# Side-chain changes in a nanobody against a STAS-like protein

The target was a STAS-like domain-containing protein from Alphaproteobacteria.

Target sequence: MVITVLDHVPHCYTPQDGTVILALLRPAFARGQRITLSFSGVSDVPSSFINASLVPFVQAYGADWVKAHLVLTGVTRQVADMVRRCFANAERILEAA

Starting nanobody, numbered sequentially: QVQLVESGGGSVQAGGSLRLSCAASGVTFSEALMGWFRQAPGKQREFVAAIYPFTGRTYYADSVKGRFTITRDNAKNTMYLQMDSLKPEDTAVYYCNARALGEDGKVRNYWGQGTQVTVSS

Here is the predicted structure of the unmutated complex.
Amino acid sequence: MVITVLDHVPHCYTPQDGTVILALLRPAFARGQRITLSFSGVSDVPSSFINASLVPFVQAYGADWVKAHLVLTGVTRQVADMVRRCFANAERILEAA
Amino acid sequence: QVQLVESGGGSVQAGGSLRLSCAASGVTFSEALMGWFRQAPGKQREFVAAIYPFTGRTYYADSVKGRFTITRDNAKNTMYLQMDSLKPEDTAVYYCNARALGEDGKVRNYWGQGTQVTVSS
């Protein structure tokens, strides 16, 4: 299953933009589906977008599961780095409880 | 809506065993990150064990690894903590915790009221 971010939001600037993407992913993940999420056309994202779109799955399902079921494509270096940073922070919070 | 109810606490001598239970309603254990935390008098609440949704992968604090076992029964929506080789330092109030992703996309933490475990020498 492939979801292209810019088919569903005009840009990736806000938590509200992120919640649109989360809402697309959630039912597919609940069915255990593996998803390709394309950032084609997106040059950069703030942490607030990633924290609203993807991090809730890390907090609820665990990073290992998310990495097994989510493939990111079309990412710039900035986008990839932001996702990595936000996921790492979410993992530490789970362990610290 | 969400309710977590711990049971199975009590007093035992060092070296003894107890089994804690957490029954839940309003949340599905196979889809939530479930865990046990404990708080001893005068100390901060600390992580004990967790079981991840879907896969059932488990994770333990170093202080209990090898002595405690977390399991779940998805059909009964119940999770367990088997505590063996208990030590006086395991004395605490034990709390059931659930982290669930809501339909609104927000992660919420739910806590039980706690059950006392007392280990005497």
């Amino acid at each position: 299953m492939v979801i292209t971010v810019l088919d569903h939001v005009p840009h990736c600037y806000t938590p509200q933009d992120g919640t649109v993407i989360l809402a697309l992913l959630r039912p597919a993940f609940a069915r255990g589906q593996r998803i390709t999420l394309s950032f084609s056309g997106v040059s950069d994202v703030p942490s607030s977008f990633i924290n609203a779109s993807l991090v809730p799955f890390v907090q609820a399902y665990g990073a290992d599961w998310v990495k097994a079921h989510l493939v990111l494509t079309g990412v710039t270096r900035q986008v990839a780095d932001m996702v990595r940073r936000c996921f790492a922070n979410a993992e530490r919070i789970l362990e610290a409880a | 809506q969400v309710q977590l109810v711990e049971s199975g606490g009590g007093s035992v001598q060092a070296g003894g065993s107890l089994r804690l239970s957490c029954a839940a309603s309003g949340v599905t254990f196979s889809e939530a990150l479930m865990g046990w935390f404990r708080q001893a008098p005068g100390k901060q609440r600390e992580f004990v064990a967790a079981i991840y949704p879907f896969t059932g992968r488990t994770y333990y604090a170093d202080s209990v690894k090898g002595r405690f076992t977390i399991t779940r029964d998805n059909a009964k929506n119940t999770m367990y903590l088997q505590m063996d080789s208990l030590k006086p330092e395991d004395t605490a109030v034990y709390y059931c915790n659930a982290r669930a992703l809501g339909e609104d996309g927000k992660v919420r933490n739910y806590w039980g009221q706690g059950t006392q475990v007392t280990v005497s020498s």

All structures and outcomes described here were predicted by computation, and none was measured experimentally.

## CDR1 and CDR3 against the target's helices

Introducing L33D into the binder sharply lowered its predicted affinity. In CDR1, Leu33 had grazed target Gln59, Ala60 and Leu94. The mutant could not be placed reliably, but a carboxylate would probably pay heavily for shedding water beside these uncharged residues.

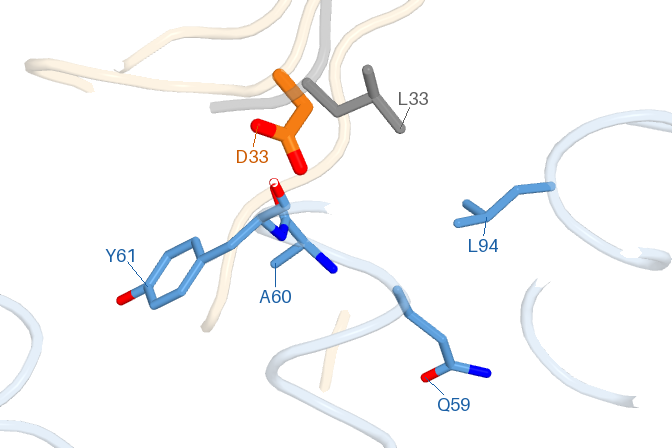
L33D overlaid on the earlier pose, with the old side chain gray, the new one orange, and target Gln59, Ala60, Tyr61 and Leu94 blue. Dashes in these pictures mark polar contacts in a single prediction; the discussion ignores those that don't recur across predictions.

Mutant L101S/G102Y/G105D showed greatly diminished binding in the model. In CDR3, Leu101 had rested against target Arg26 and Phe57, Gly102 had brushed Arg26, and Gly105 had skimmed target Leu22 and Pro56. No dependable complex emerged, and the loss of leucine could not be separated from the replacement of either glycine.

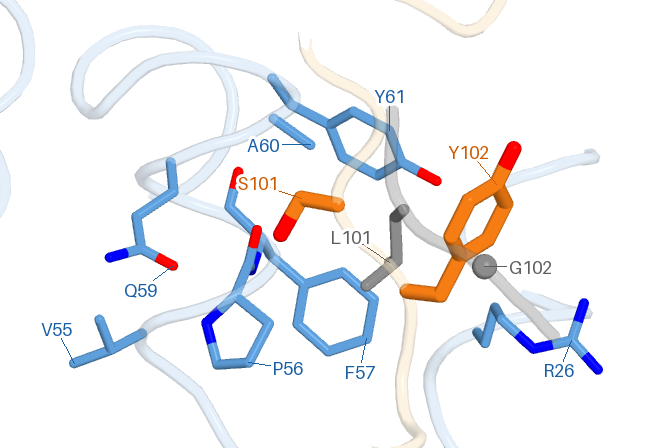
L101S and G102Y overlaid on the earlier pose, near target Arg26, Pro56, Phe57 and Tyr61.

## Packing by CDR2 and CDR3

The Y52L variant, built from the running best, was predicted to be the weaker binder. Tyr52 of CDR2 had lain against target Tyr61 and Gly62. The mutant's placement was uncertain, but a branched leucine may cover that surface less well than a flat ring.

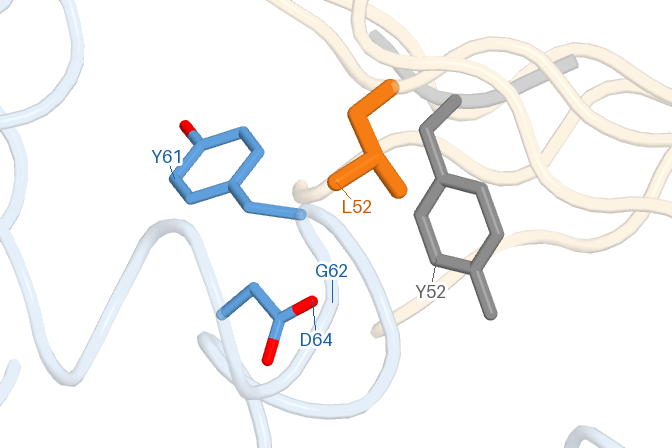
Y52L beside target Tyr61, Gly62 and Asp64.

Relative to the running best, L101P made the nanobody a poorer predicted binder, with no well-defined position on the target. Proline restricts the backbone and probably lacked the reach that had let Leu101 meet target Arg26 and Phe57.

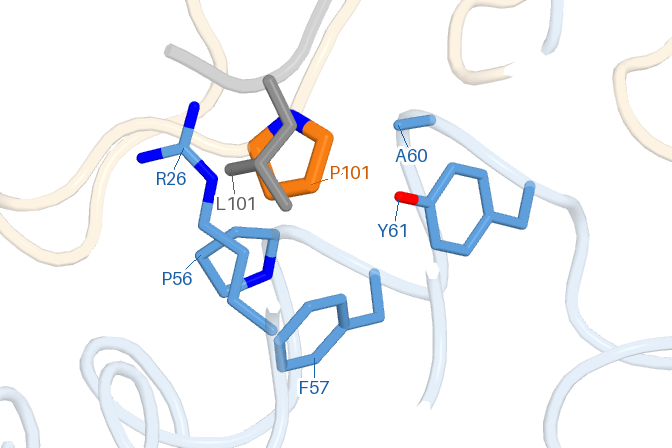
L101P with target Arg26, Pro56, Phe57, Ala60 and Tyr61.

Introducing G105K lowered the computed affinity by a large margin. Binder Gly105 had made only glancing contact with target Leu22 and Pro56, and the lysine's contacts could not be established. The site may have lacked room for a long, charged side chain, or the loop may have needed glycine's flexibility.

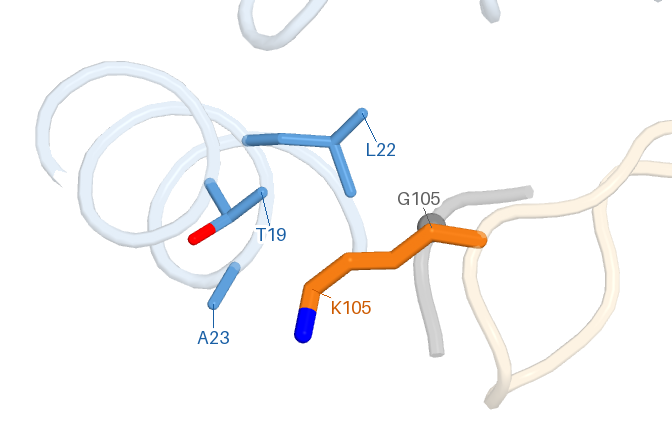
G105K near target Thr19, Leu22 and Ala23.

## Around target Gln59, Ala60 and Tyr61

Mutant L33N roughly preserved predicted binding and was not kept. Where leucine had touched lightly, binder Asn33 hydrogen-bonded to the backbone of target Gln59 and packed against Ala60. Binder Pro53 also gained contact with Ala60, while binder Glu103 lost its packing on target Arg26. Since asparagine and aspartate are similar in size, the earlier penalty here probably came from charge.

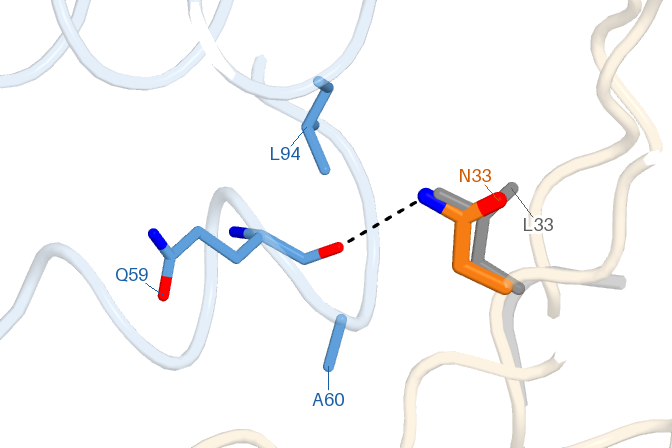
L33N facing target Gln59, Ala60 and Leu94.

The L101I variant came out weaker than the running best in the prediction, and its binding geometry was unresolved. Isoleucine is as large as leucine but branches nearer the backbone, so the fit against target Arg26 and Phe57 seemed to depend on shape as well as hydrophobicity.

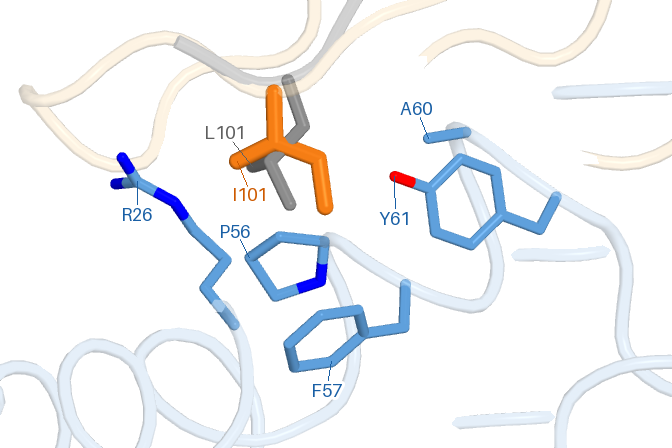
L101I near target Arg26, Pro56 and Phe57.

Relative to the running best, R99Y gave a poorer binder in the model. Arg99 of CDR3 had leaned on target Leu94, whereas the mutant had no trustworthy placement. Arginine can pack through its flexible hydrocarbon stem, which a rigid ring may have been unable to imitate.

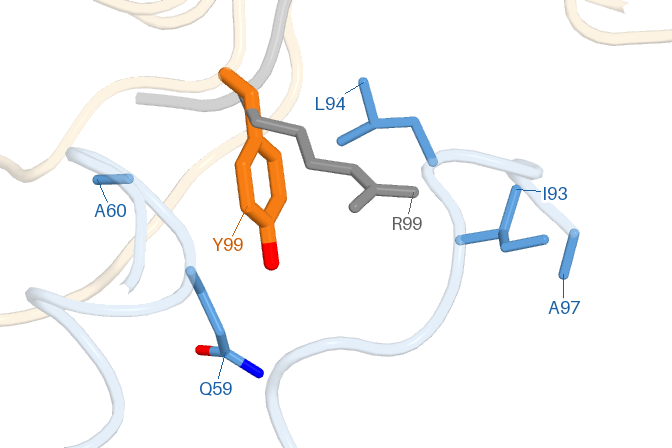
R99Y among target Gln59, Ala60, Ile93, Leu94 and Ala97.

Introducing F54V reduced the expected affinity. Phe54 of CDR2 had nestled against target Tyr61 and Trp65. The new contacts were uncertain, but valine was plausibly too short to span both aromatic rings.

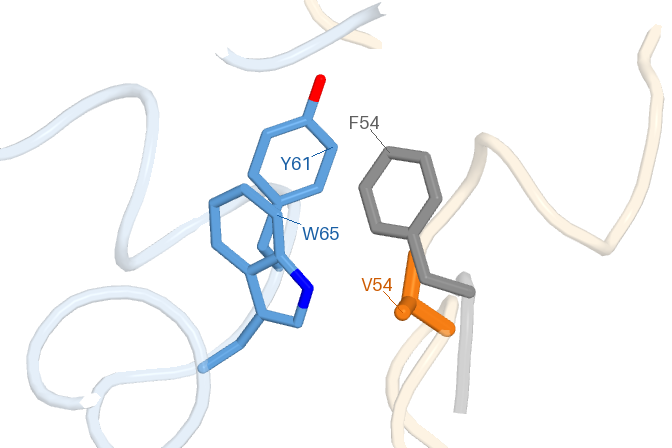
F54V beside target Tyr61 and Trp65.

Mutant L33A showed enhanced predicted binding and replaced the starting design as the running best. Leucine's light contacts gave way to a hydrogen bond between the backbones of binder Ala33 and target Ala60. Binder Phe47, Tyr52 and Pro53 gained packing on target Glu95, Leu94 and Ala60, respectively, although binder Glu103 stopped packing against target Arg26. The smaller side chain probably let the surfaces settle closer together, showing how trimming one residue can help its neighbors.

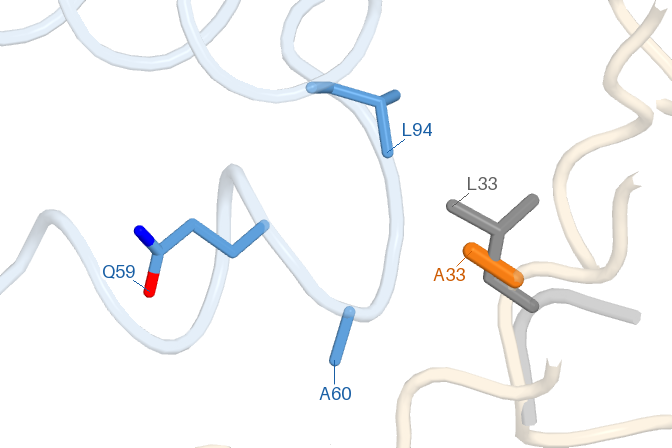
L33A with target Gln59, Ala60 and Leu94.

## The loops near target Trp65 and Arg26

The T55S variant was built on L33A and was the stronger binder by prediction, so it became the running best. In CDR2, Thr55 had packed against target Trp65, which serine only grazed. Binder Arg99 gained packing on target Gln59, while binder Glu103 lost a backbone hydrogen bond to target Arg26. These mixed changes did not clearly explain the gain.

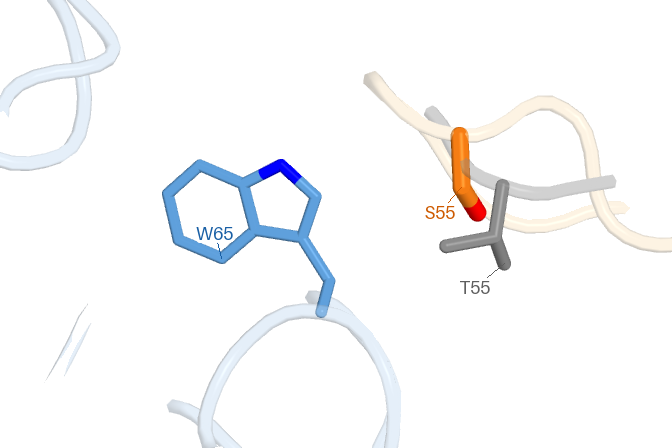
T55S next to target Trp65.

Relative to the running best, F54Y/R99Y/E103Y made a poorer predicted binder. Binder Tyr54 kept the contacts with target Tyr61 and Trp65 and added Ala30, while Tyr103, like the glutamate before it, hardly touched target Arg26. Binder Glu31 gained a salt bridge to that arginine. However, binder Tyr99 held only target Gln59, and both it and binder Tyr52 lost their packing on target Leu94. R99Y had been unfavorable alone, making it a plausible contributor.

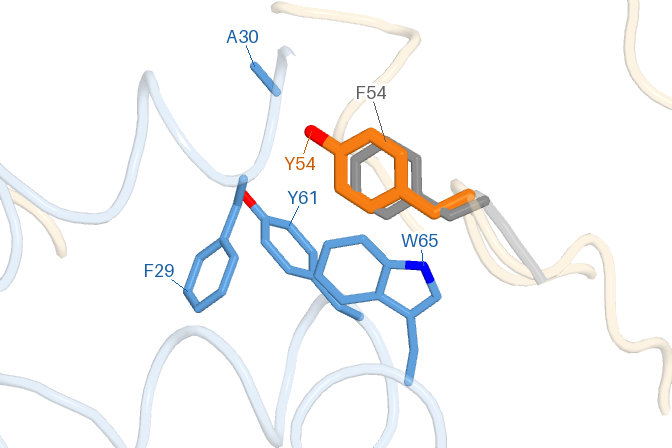
F54Y with target Phe29, Ala30, Tyr61 and Trp65.

Introducing T28I left the modelled affinity about the same, and the running best stood. Neither threonine nor isoleucine at this CDR1 position made lasting contact with the target.

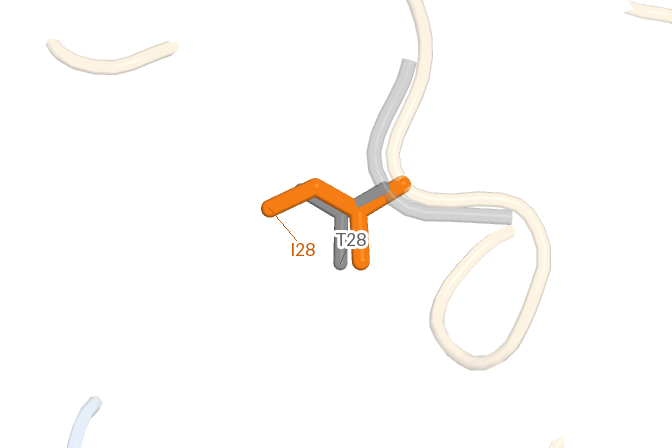
T28I, with no target residue near enough to be drawn.

Mutant A33G/F54Y/G102S had diminished binding in the model. Binder Gly33 still brushed target Ala60 but no longer Gln59, and binder Arg99 also lost its packing on Gln59. Binder Tyr54 retained target Tyr61 and Trp65, and binder Ser102 kept glycine's backbone hydrogen bond to target Arg26. Removing alanine's methyl group may have loosened the fit, although no single mutation could be blamed.

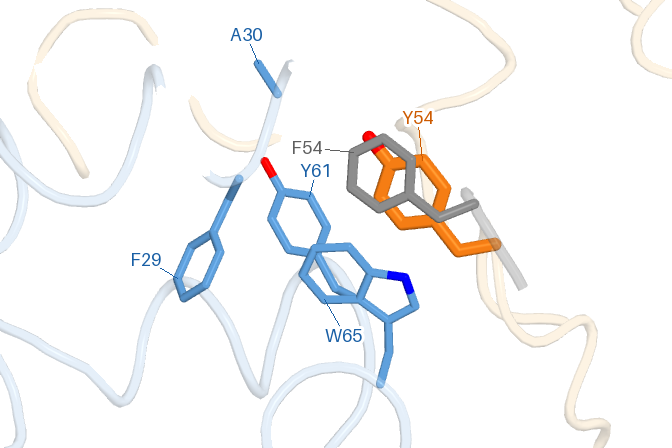
F54Y near target Phe29, Ala30, Tyr61 and Trp65.

The T28I/G102E/R108Y variant, built on L33A/T55S, was predicted to be the stronger binder, and all three mutations were carried forward. Binder Glu102 kept the backbone hydrogen bond to target Arg26, while binder positions 28 and 108 had no persistent target contact before or after. The contacts therefore left the gain unexplained. Adding a glutamate and removing an arginine might have favored the approach to positively charged Arg26, but neither mutation was tested alone.

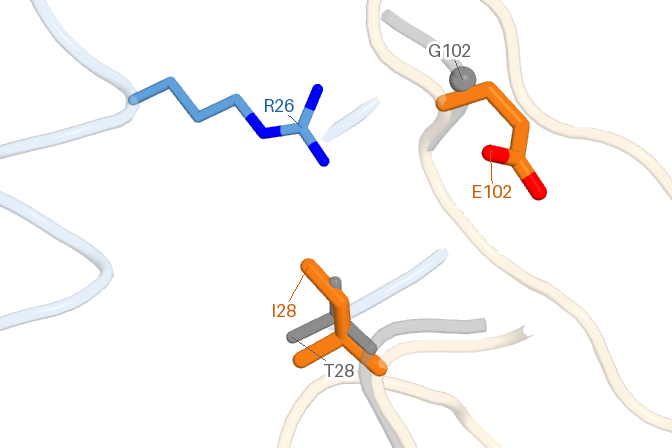
G102E and T28I, shown with target Arg26.

Relative to the running best, A33L/R99V/L101F yielded a poorer binder by prediction and was dropped. Binder Phe101 added target Leu22, Pro56, Ala60 and Tyr61 to leucine's packing partners, and binder Leu33 pressed on Ala60. Binder Glu31 gained a salt bridge to target Arg26 and a hydrogen bond to Tyr61. In exchange, binder residues 101 and 102 lost their backbone hydrogen bonds to Arg26, and Val99 merely skimmed target Gln59 and Ala60, where arginine had packed on Gln59 and Leu94. Those losses, with the reversal of L33A, may have outweighed the ring's broader contact.

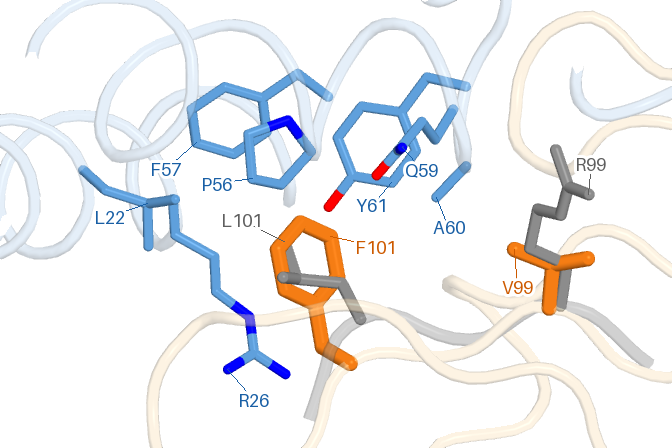
L101F and R99V with target Leu22, Arg26, Phe57, Gln59 and Tyr61.

## What the target wants from a binder

The best design was L33A/T55S/T28I/G102E/R108Y, predicted to bind far better than the starting nanobody.

Final sequence: QVQLVESGGGSVQAGGSLRLSCAASGVIFSEAAMGWFRQAPGKQREFVAAIYPFSGRTYYADSVKGRFTITRDNAKNTMYLQMDSLKPEDTAVYYCNARALEEDGKVYNYWGQGTQVTVSS

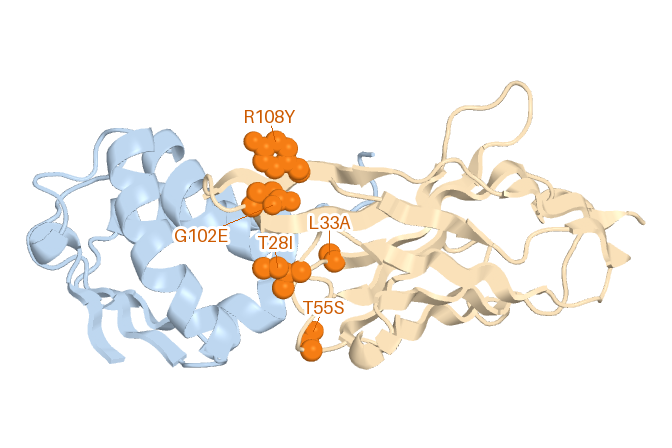
The whole final complex, with the target pale blue, the binder pale orange and the side chains that differ from the start as orange spheres.

The predictions favored aromatic residues in CDR2, with Tyr52 against target Ala60, Tyr61 and Gly62, and Phe54 against target Tyr61 and Trp65. In CDR3 they favored the long, flexible Arg99 across target Gln59 and Leu94, and Leu101 against target Arg26 and Phe57, with backbone hydrogen bonds from binder residues 101 and 102 to Arg26.

Other contacts came from binder positions that were never varied. Arg57 formed a salt bridge with target Asp64, Pro53 lay on target Ala60 and Tyr61, and Val107 met target Pro56 and Gln59. In the framework, Phe47 reached target Glu95, while Phe37 and Trp111 covered target Ala97.

Around these contacts, the predictions preferred small binder residues: alanine at 33, serine at 55 and glycine at 105. Ile28, Glu102 and Tyr108 were supported only as a set. The model disfavored aspartate at 33, lysine at 105, tyrosine at 99, proline or isoleucine at 101, and the aliphatic replacements tried for the CDR2 rings. Gaining new contacts did not by itself ensure stronger predicted binding.